# Reading a minibinder interface, change by change

The starting design is a 79-residue minibinder that sits against a TIGR03067 domain-containing protein from Gemmata, using mainly its fourth strand, its first helix and the loop that follows.

Target sequence: MWYFAIRTPEPRDDFGRFQGEWKLTVADREKQMPITVRVSGDKWTWLVGGTDQKRYAMTLRPDTNPKEIDLTQLTADDAPLQERRGESTGAVVLRGIYTIEGDKAKLVTAPSPLPRPTTFDADDGPPVWVLELQGR

Starting design: MPEKLFKLDHGNARITLYRLDEKTLEIVLEHNGQRFQYRISANNSKKEVLEDMELFIENMMDDPREAKRFIKALRKEFQ

The binder's strand runs beside target Q53, its helix lies across target R29 to I35, and its loop reaches target K54, Y56 and L94. All structures and outcomes here are computed rather than measured, with each change judged by how a model rates the predicted interface.

## Round 1: Q37T

Q37, in the binder's fourth strand, hydrogen-bonds to target Q53 through its backbone. What happens with a shorter, branched threonine?

The design scores level with the running best, still the starting design. T37 keeps the bond, which needs no particular side chain.

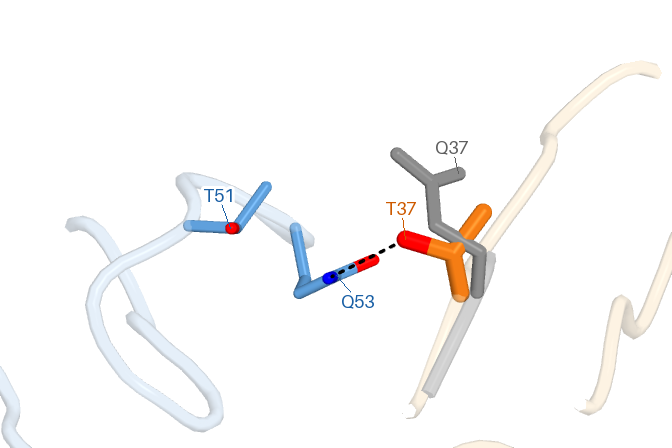
Q37T beside target T51 and Q53, with the old side chain gray, the new one orange and target residues blue. The close-ups each come from a single predicted structure, whose polar contacts are dashed; only those that persist from model to model count as bonds in the text.

## Round 2: F36L and D52Y

Strand residue F36 rests against target Q53 and K54, while D52 in the first helix forms a salt bridge with target K31. How do leucine and tyrosine fare?

The pair scores below the running best. L36 keeps both neighbors, but Y52 only grazes K31, and binder M60 trades packing on target K54 for W46. The lost charge pair is a plausible cause.

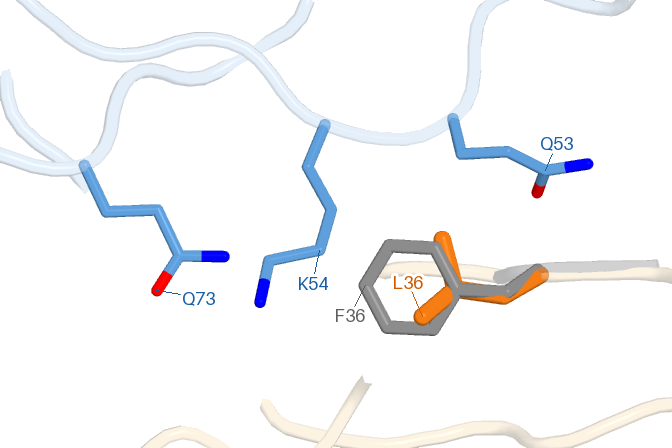
F36L with target Q53, K54 and Q73.

## Round 3: Y38V and D52E

Y38, further along the strand, covers target M33, P34 and V48. What if it shrinks to valine while D52, the partner of target K31, lengthens to glutamate?

This scores below the running best. V38 reaches only V48, E52 forms no salt bridge despite its charge, and binder N59 slips off target M33. Either change could be responsible.

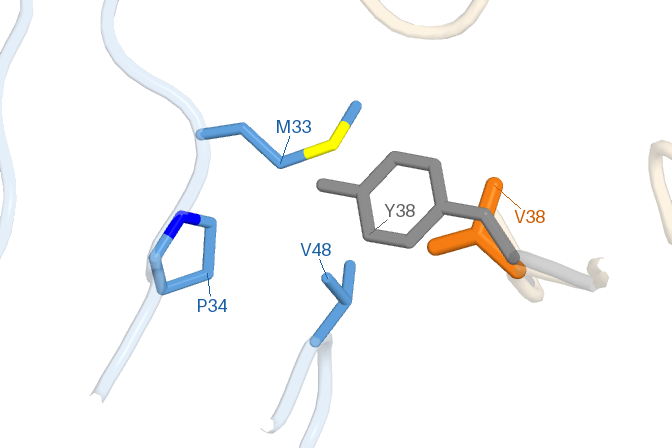
Y38V with target M33, P34 and V48.

## Round 4: F36L

What does leucine do alone, in place of the ring that lies on target Q53 and K54?

It scores about even with the running best. L36 touches the same residues, and binder M60 picks up target W46. The ring seems dispensable, which points to D52Y as the trouble in round 2.

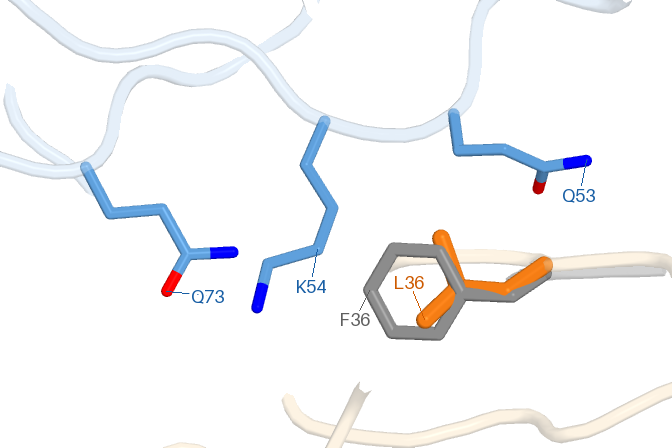
F36L beside target Q53, K54 and Q73.

## Round 5: Y38P

Can proline stand in for the tyrosine spread over target M33, P34 and V48?

The design scores far below the running best. As with valine, only the V48 contact survives and binder N59 leaves target M33. Proline also lacks a backbone NH and suits strands poorly, which may explain the steeper fall.

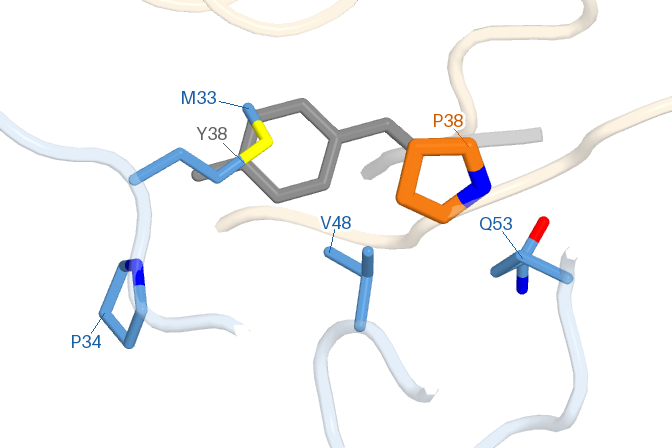
Y38P with target M33, P34, V48 and Q53.

## Round 6: E58A and D62L

Helix residue E58 forms a salt bridge with target R29. Loop residue D62 forms one with target K54, hydrogen-bonds to Y56 and leans on L94. What follows when both turn nonpolar?

They score below the running best. A58 hardly reaches R29, and L62 retains only L94. Binder N32, Q34 and R65 also lose contacts with target E83, the L74 backbone and L114, respectively. Leucine may be ill suited to a site ringed by polar groups.

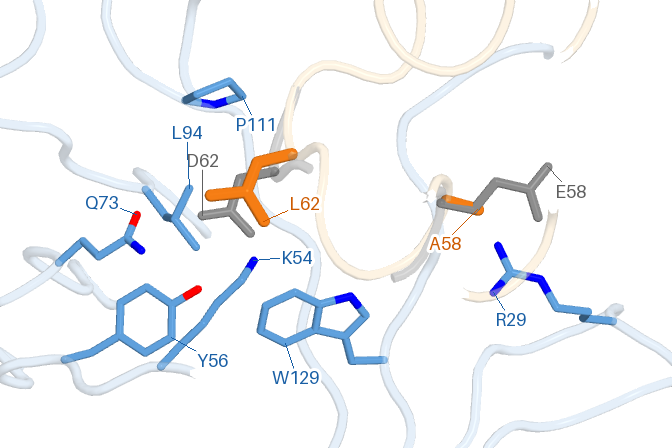
D62L and E58A with target R29, K54, Y56 and L94.

## Round 7: Q34F

Strand residue Q34 hydrogen-bonds to target Q73 and the backbone of L74, and touches L81. How does phenylalanine compare?

It scores below the running best. F34 keeps L81 but cannot make either bond, and binder N32 loses its bond to target E83. A bulky, nonpolar ring probably disturbs this polar corner.

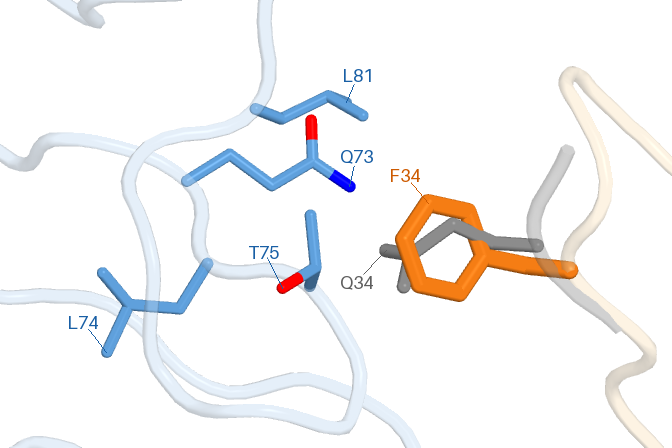
Q34F with target Q73, L74 and L81.

## Round 8: R35S and D52S

R35 in the strand only brushes target Q53, whereas D52 pairs with target K31. What do two serines bring?

The result scores below the running best. S35 remains marginal, S52 hydrogen-bonds to K31, and binder P64 gains target P111. A neutral bond may be a poor substitute for the salt bridge, though R35S could contribute.

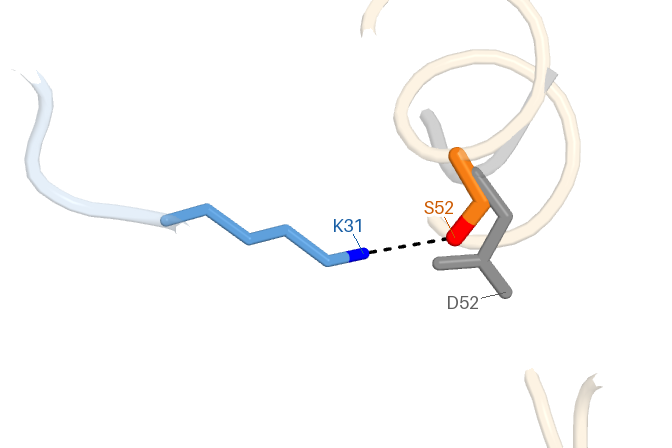
D52S with target K31.

## Round 9: Q37W

Q37 holds target Q53 through its backbone. Does a large tryptophan make a difference?

The design scores much the same as the running best. W37 keeps the bond and packs against target T51 and Q53, while binder M60 gains target W46. Extra contact here apparently counts for little.

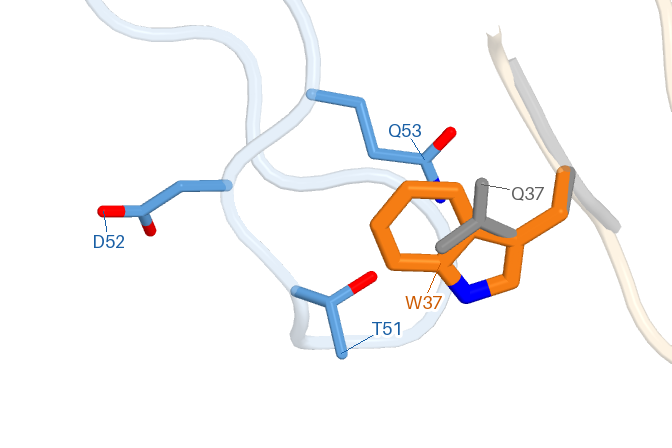
Q37W with target T51, D52 and Q53.

## Round 10: D62E and D63M

In the binder's loop, D62 engages target K54, Y56 and L94, and D63 touches target P111. What comes of lengthening both?

The pair scores below the running best. E62 and M63 keep those contacts, but binder M60 loses its backbone bond to target K54, Q34 its bond to target L74, and R65 its contact with target L114. The longer side chains may nudge the binder out of position.

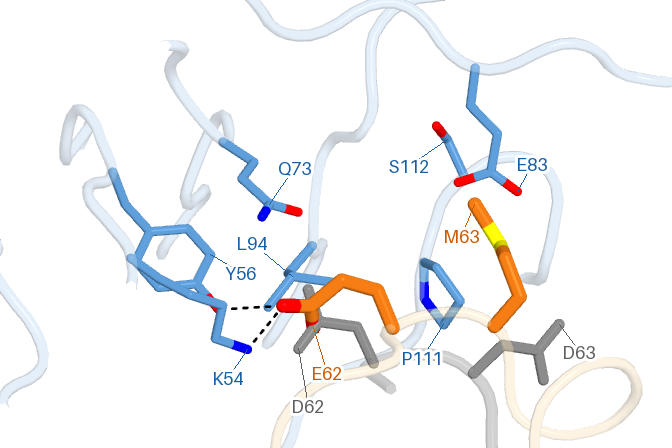
D62E and D63M with target K54, Y56, L94 and P111.

## Round 11: D52Y and D62N

These two aspartates form salt bridges with target K31 and K54, respectively. How does the design do with tyrosine and asparagine?

It scores below the running best. Y52 finds no stable partner, while N62 hydrogen-bonds to target K54, Y56 and Q73 and stays on L94. Binder M60 gains target W46. Given rounds 2 and 4, D52Y is the likelier culprit.

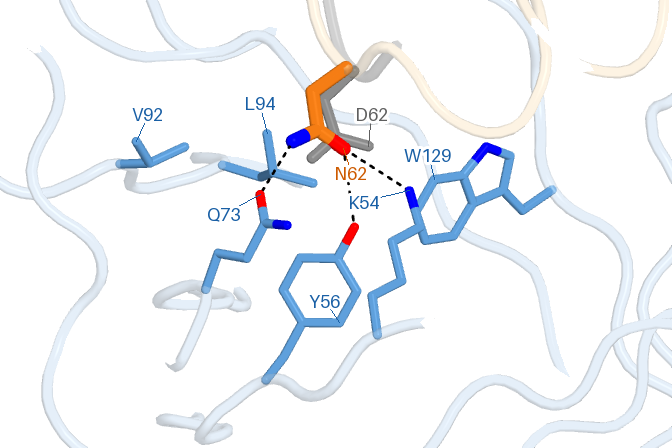
D62N with target K54, Y56, Q73 and L94.

## Round 12: D62Q

What if D62 alone, set among target K54, Y56 and L94, becomes glutamine?

This scores below the running best. Q62 touches target L94 and W129 but makes no polar bonds, and binder Q34 loses the target L74 backbone. The extra carbon probably carries the amide past suitable partners.

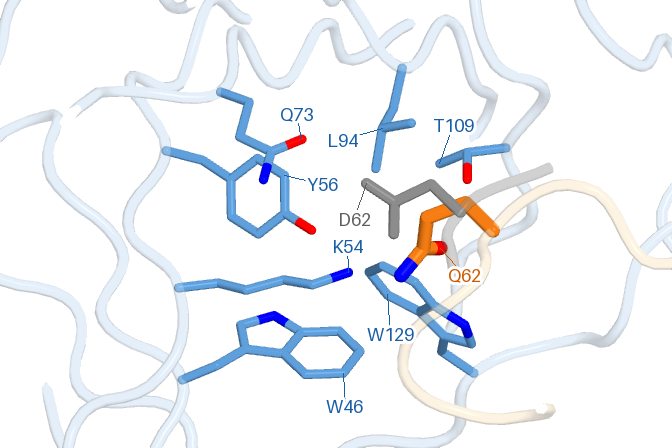
D62Q with target K54, Y56, L94 and W129.

## Round 13: E48S

E48, in the first helix, has only a glancing contact with target K31. Does swapping it for serine matter?

The design scores on a par with the running best. S48 is just as remote, suggesting a position outside the working interface.

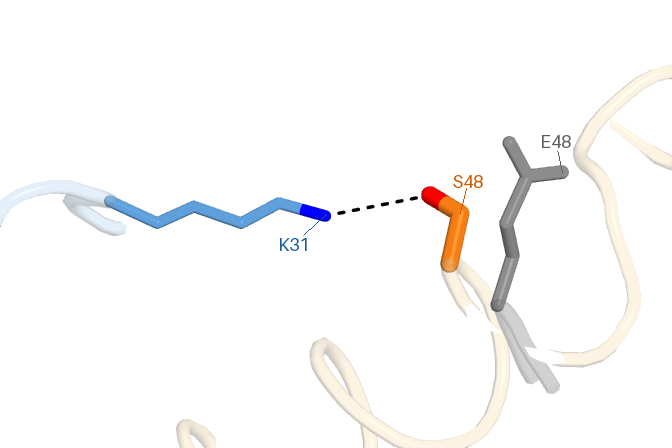
E48S with target K31.

## Round 14: Q37M and D62F

Q37 makes the backbone bond to target Q53, and D62 sits among target K54, Y56 and L94. How do methionine and phenylalanine fare?

They score far below the running best, and the model cannot place the binder reliably. Since position 37 accepted both threonine and tryptophan, suspicion falls on the ring at 62.

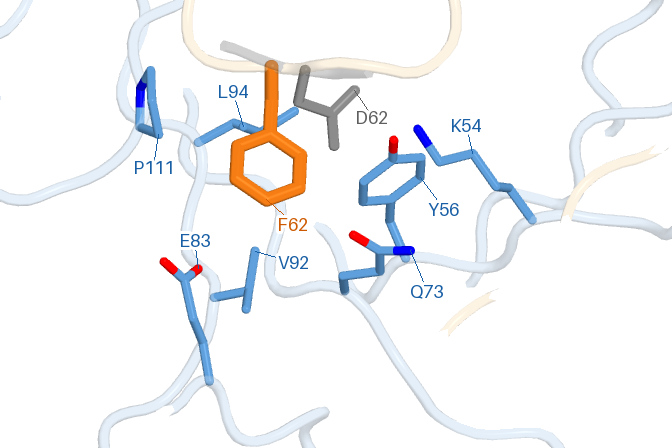
D62F with target K54, Y56, Q73 and L94.

## Round 15: L55Y and D63L

Helix residue L55 nestles among target R29, K31, Q32 and M33, and D63 touches target P111. What happens with tyrosine and leucine?

This pair scores far below the running best, and its placement on the target is uncertain. Tyrosine might crowd the site of L55, but there are no dependable contacts to separate the two changes.

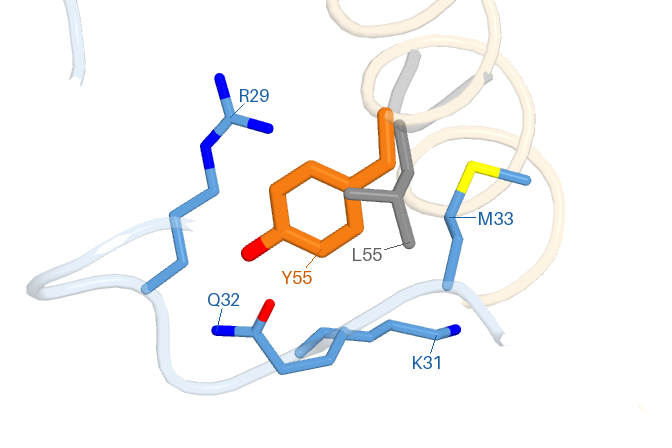
L55Y with target R29, K31, Q32 and M33.

## Round 16: D52F and M60Y

D52 pairs with target K31, while helix residue M60 lies on target Q53 and K54 and bonds to K54 through its backbone. What do two aromatic rings do?

The design scores far below the running best. F52 scarcely meets K31, although Y60 keeps the old contacts and adds target W46 and V48, and binder P64 gains target P111. The lost salt bridge may contribute, but the contacts leave the size of the drop unexplained.

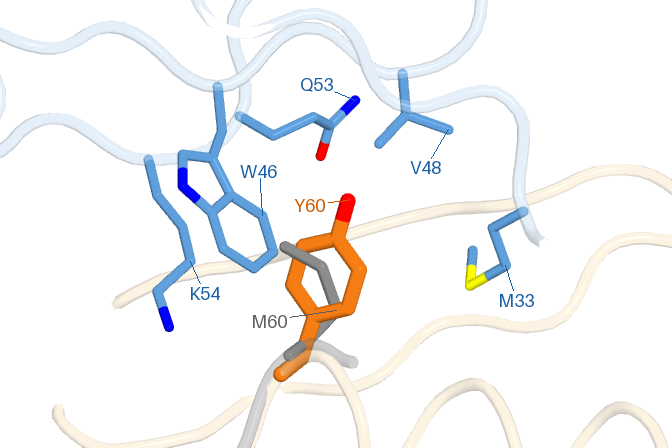
M60Y with target W46, V48, Q53 and K54.

## Round 17: E58A and D62N

E58 pairs with target R29, and D62 engages target K54, Y56 and L94. How does alanine combine with asparagine?

The pair scores above the running best, and both changes are carried forward. A58 is almost clear of R29. N62 hydrogen-bonds to target Y56 and Q73 and keeps L94, although both salt bridges vanish, as does binder Q34's bond to target L74.

Round 6 also contained E58A, so asparagine outperforms leucine here, probably by being short and polar. Neither change is tested alone against the start, so their shares of the gain are unknown.

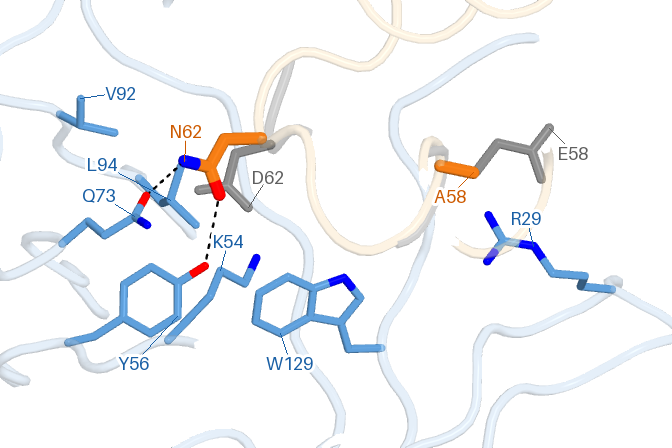
D62N and E58A with target R29, Y56, Q73 and L94.

## Round 18: P64W

P64, at the start of the second helix, touches target P127. With A58 and N62 in place, what does tryptophan do here?

It scores above the running best and is kept. W64 packs against target L114, G125, P126 and P127 and hydrogen-bonds to the backbone of D124 and G125. A broad ring with a hydrogen-bond donor likely suits this proline-rich loop and its accessible backbone.

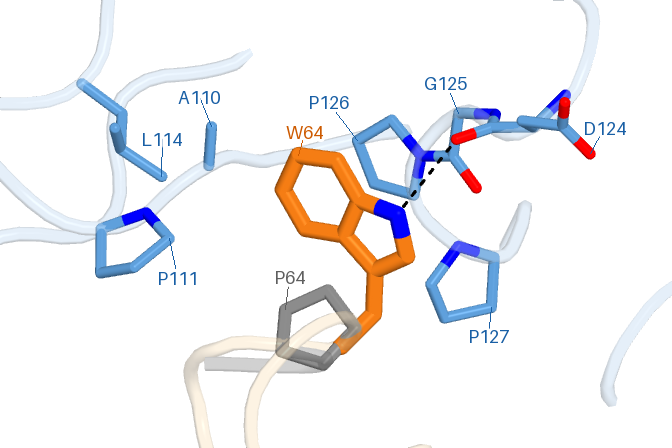
P64W with target L114, D124, G125, P126 and P127.

## What this target wants

The best design overall carries E58A, D62N and P64W. It scores above the start, and its interface is predicted with confidence.

Final design: MPEKLFKLDHGNARITLYRLDEKTLEIVLEHNGQRFQYRISANNSKKEVLEDMELFIANMMNDWREAKRFIKALRKEFQ

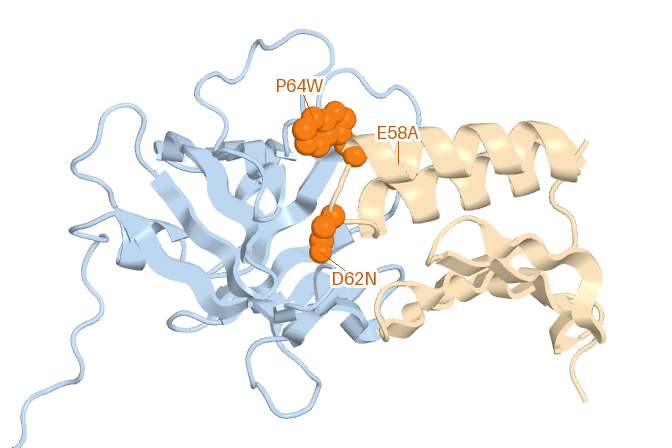
The whole final complex, with the target pale blue, the binder pale orange and the side chains that differ from the start as orange spheres.

The predictions favor tryptophan at binder position 64, against target L114 and D124 to P127, and a short polar residue at 62. In the final model, N62 bonds to target Q73 and rests on L94. It succeeds alongside A58, so the salt bridge to target R29 appears optional.

They also favor keeping Y38 over target M33, P34 and V48, glutamine at 34 beside target L81, and aspartate at 52 facing target K31, although 52 is only ever changed with another position. Binder L55, F56, N59 and M60 form the helix's contact face and are best left alone on this evidence. Position 36 accepts leucine, while 37 and 48 appear tolerant.

The predictions discourage proline at 38, phenylalanine at 34, aromatic rings at 52, and long or nonpolar side chains at 62. Added contacts alone do not promise stronger predicted binding: tryptophan gains them at both 37 and 64, yet helps only at 64.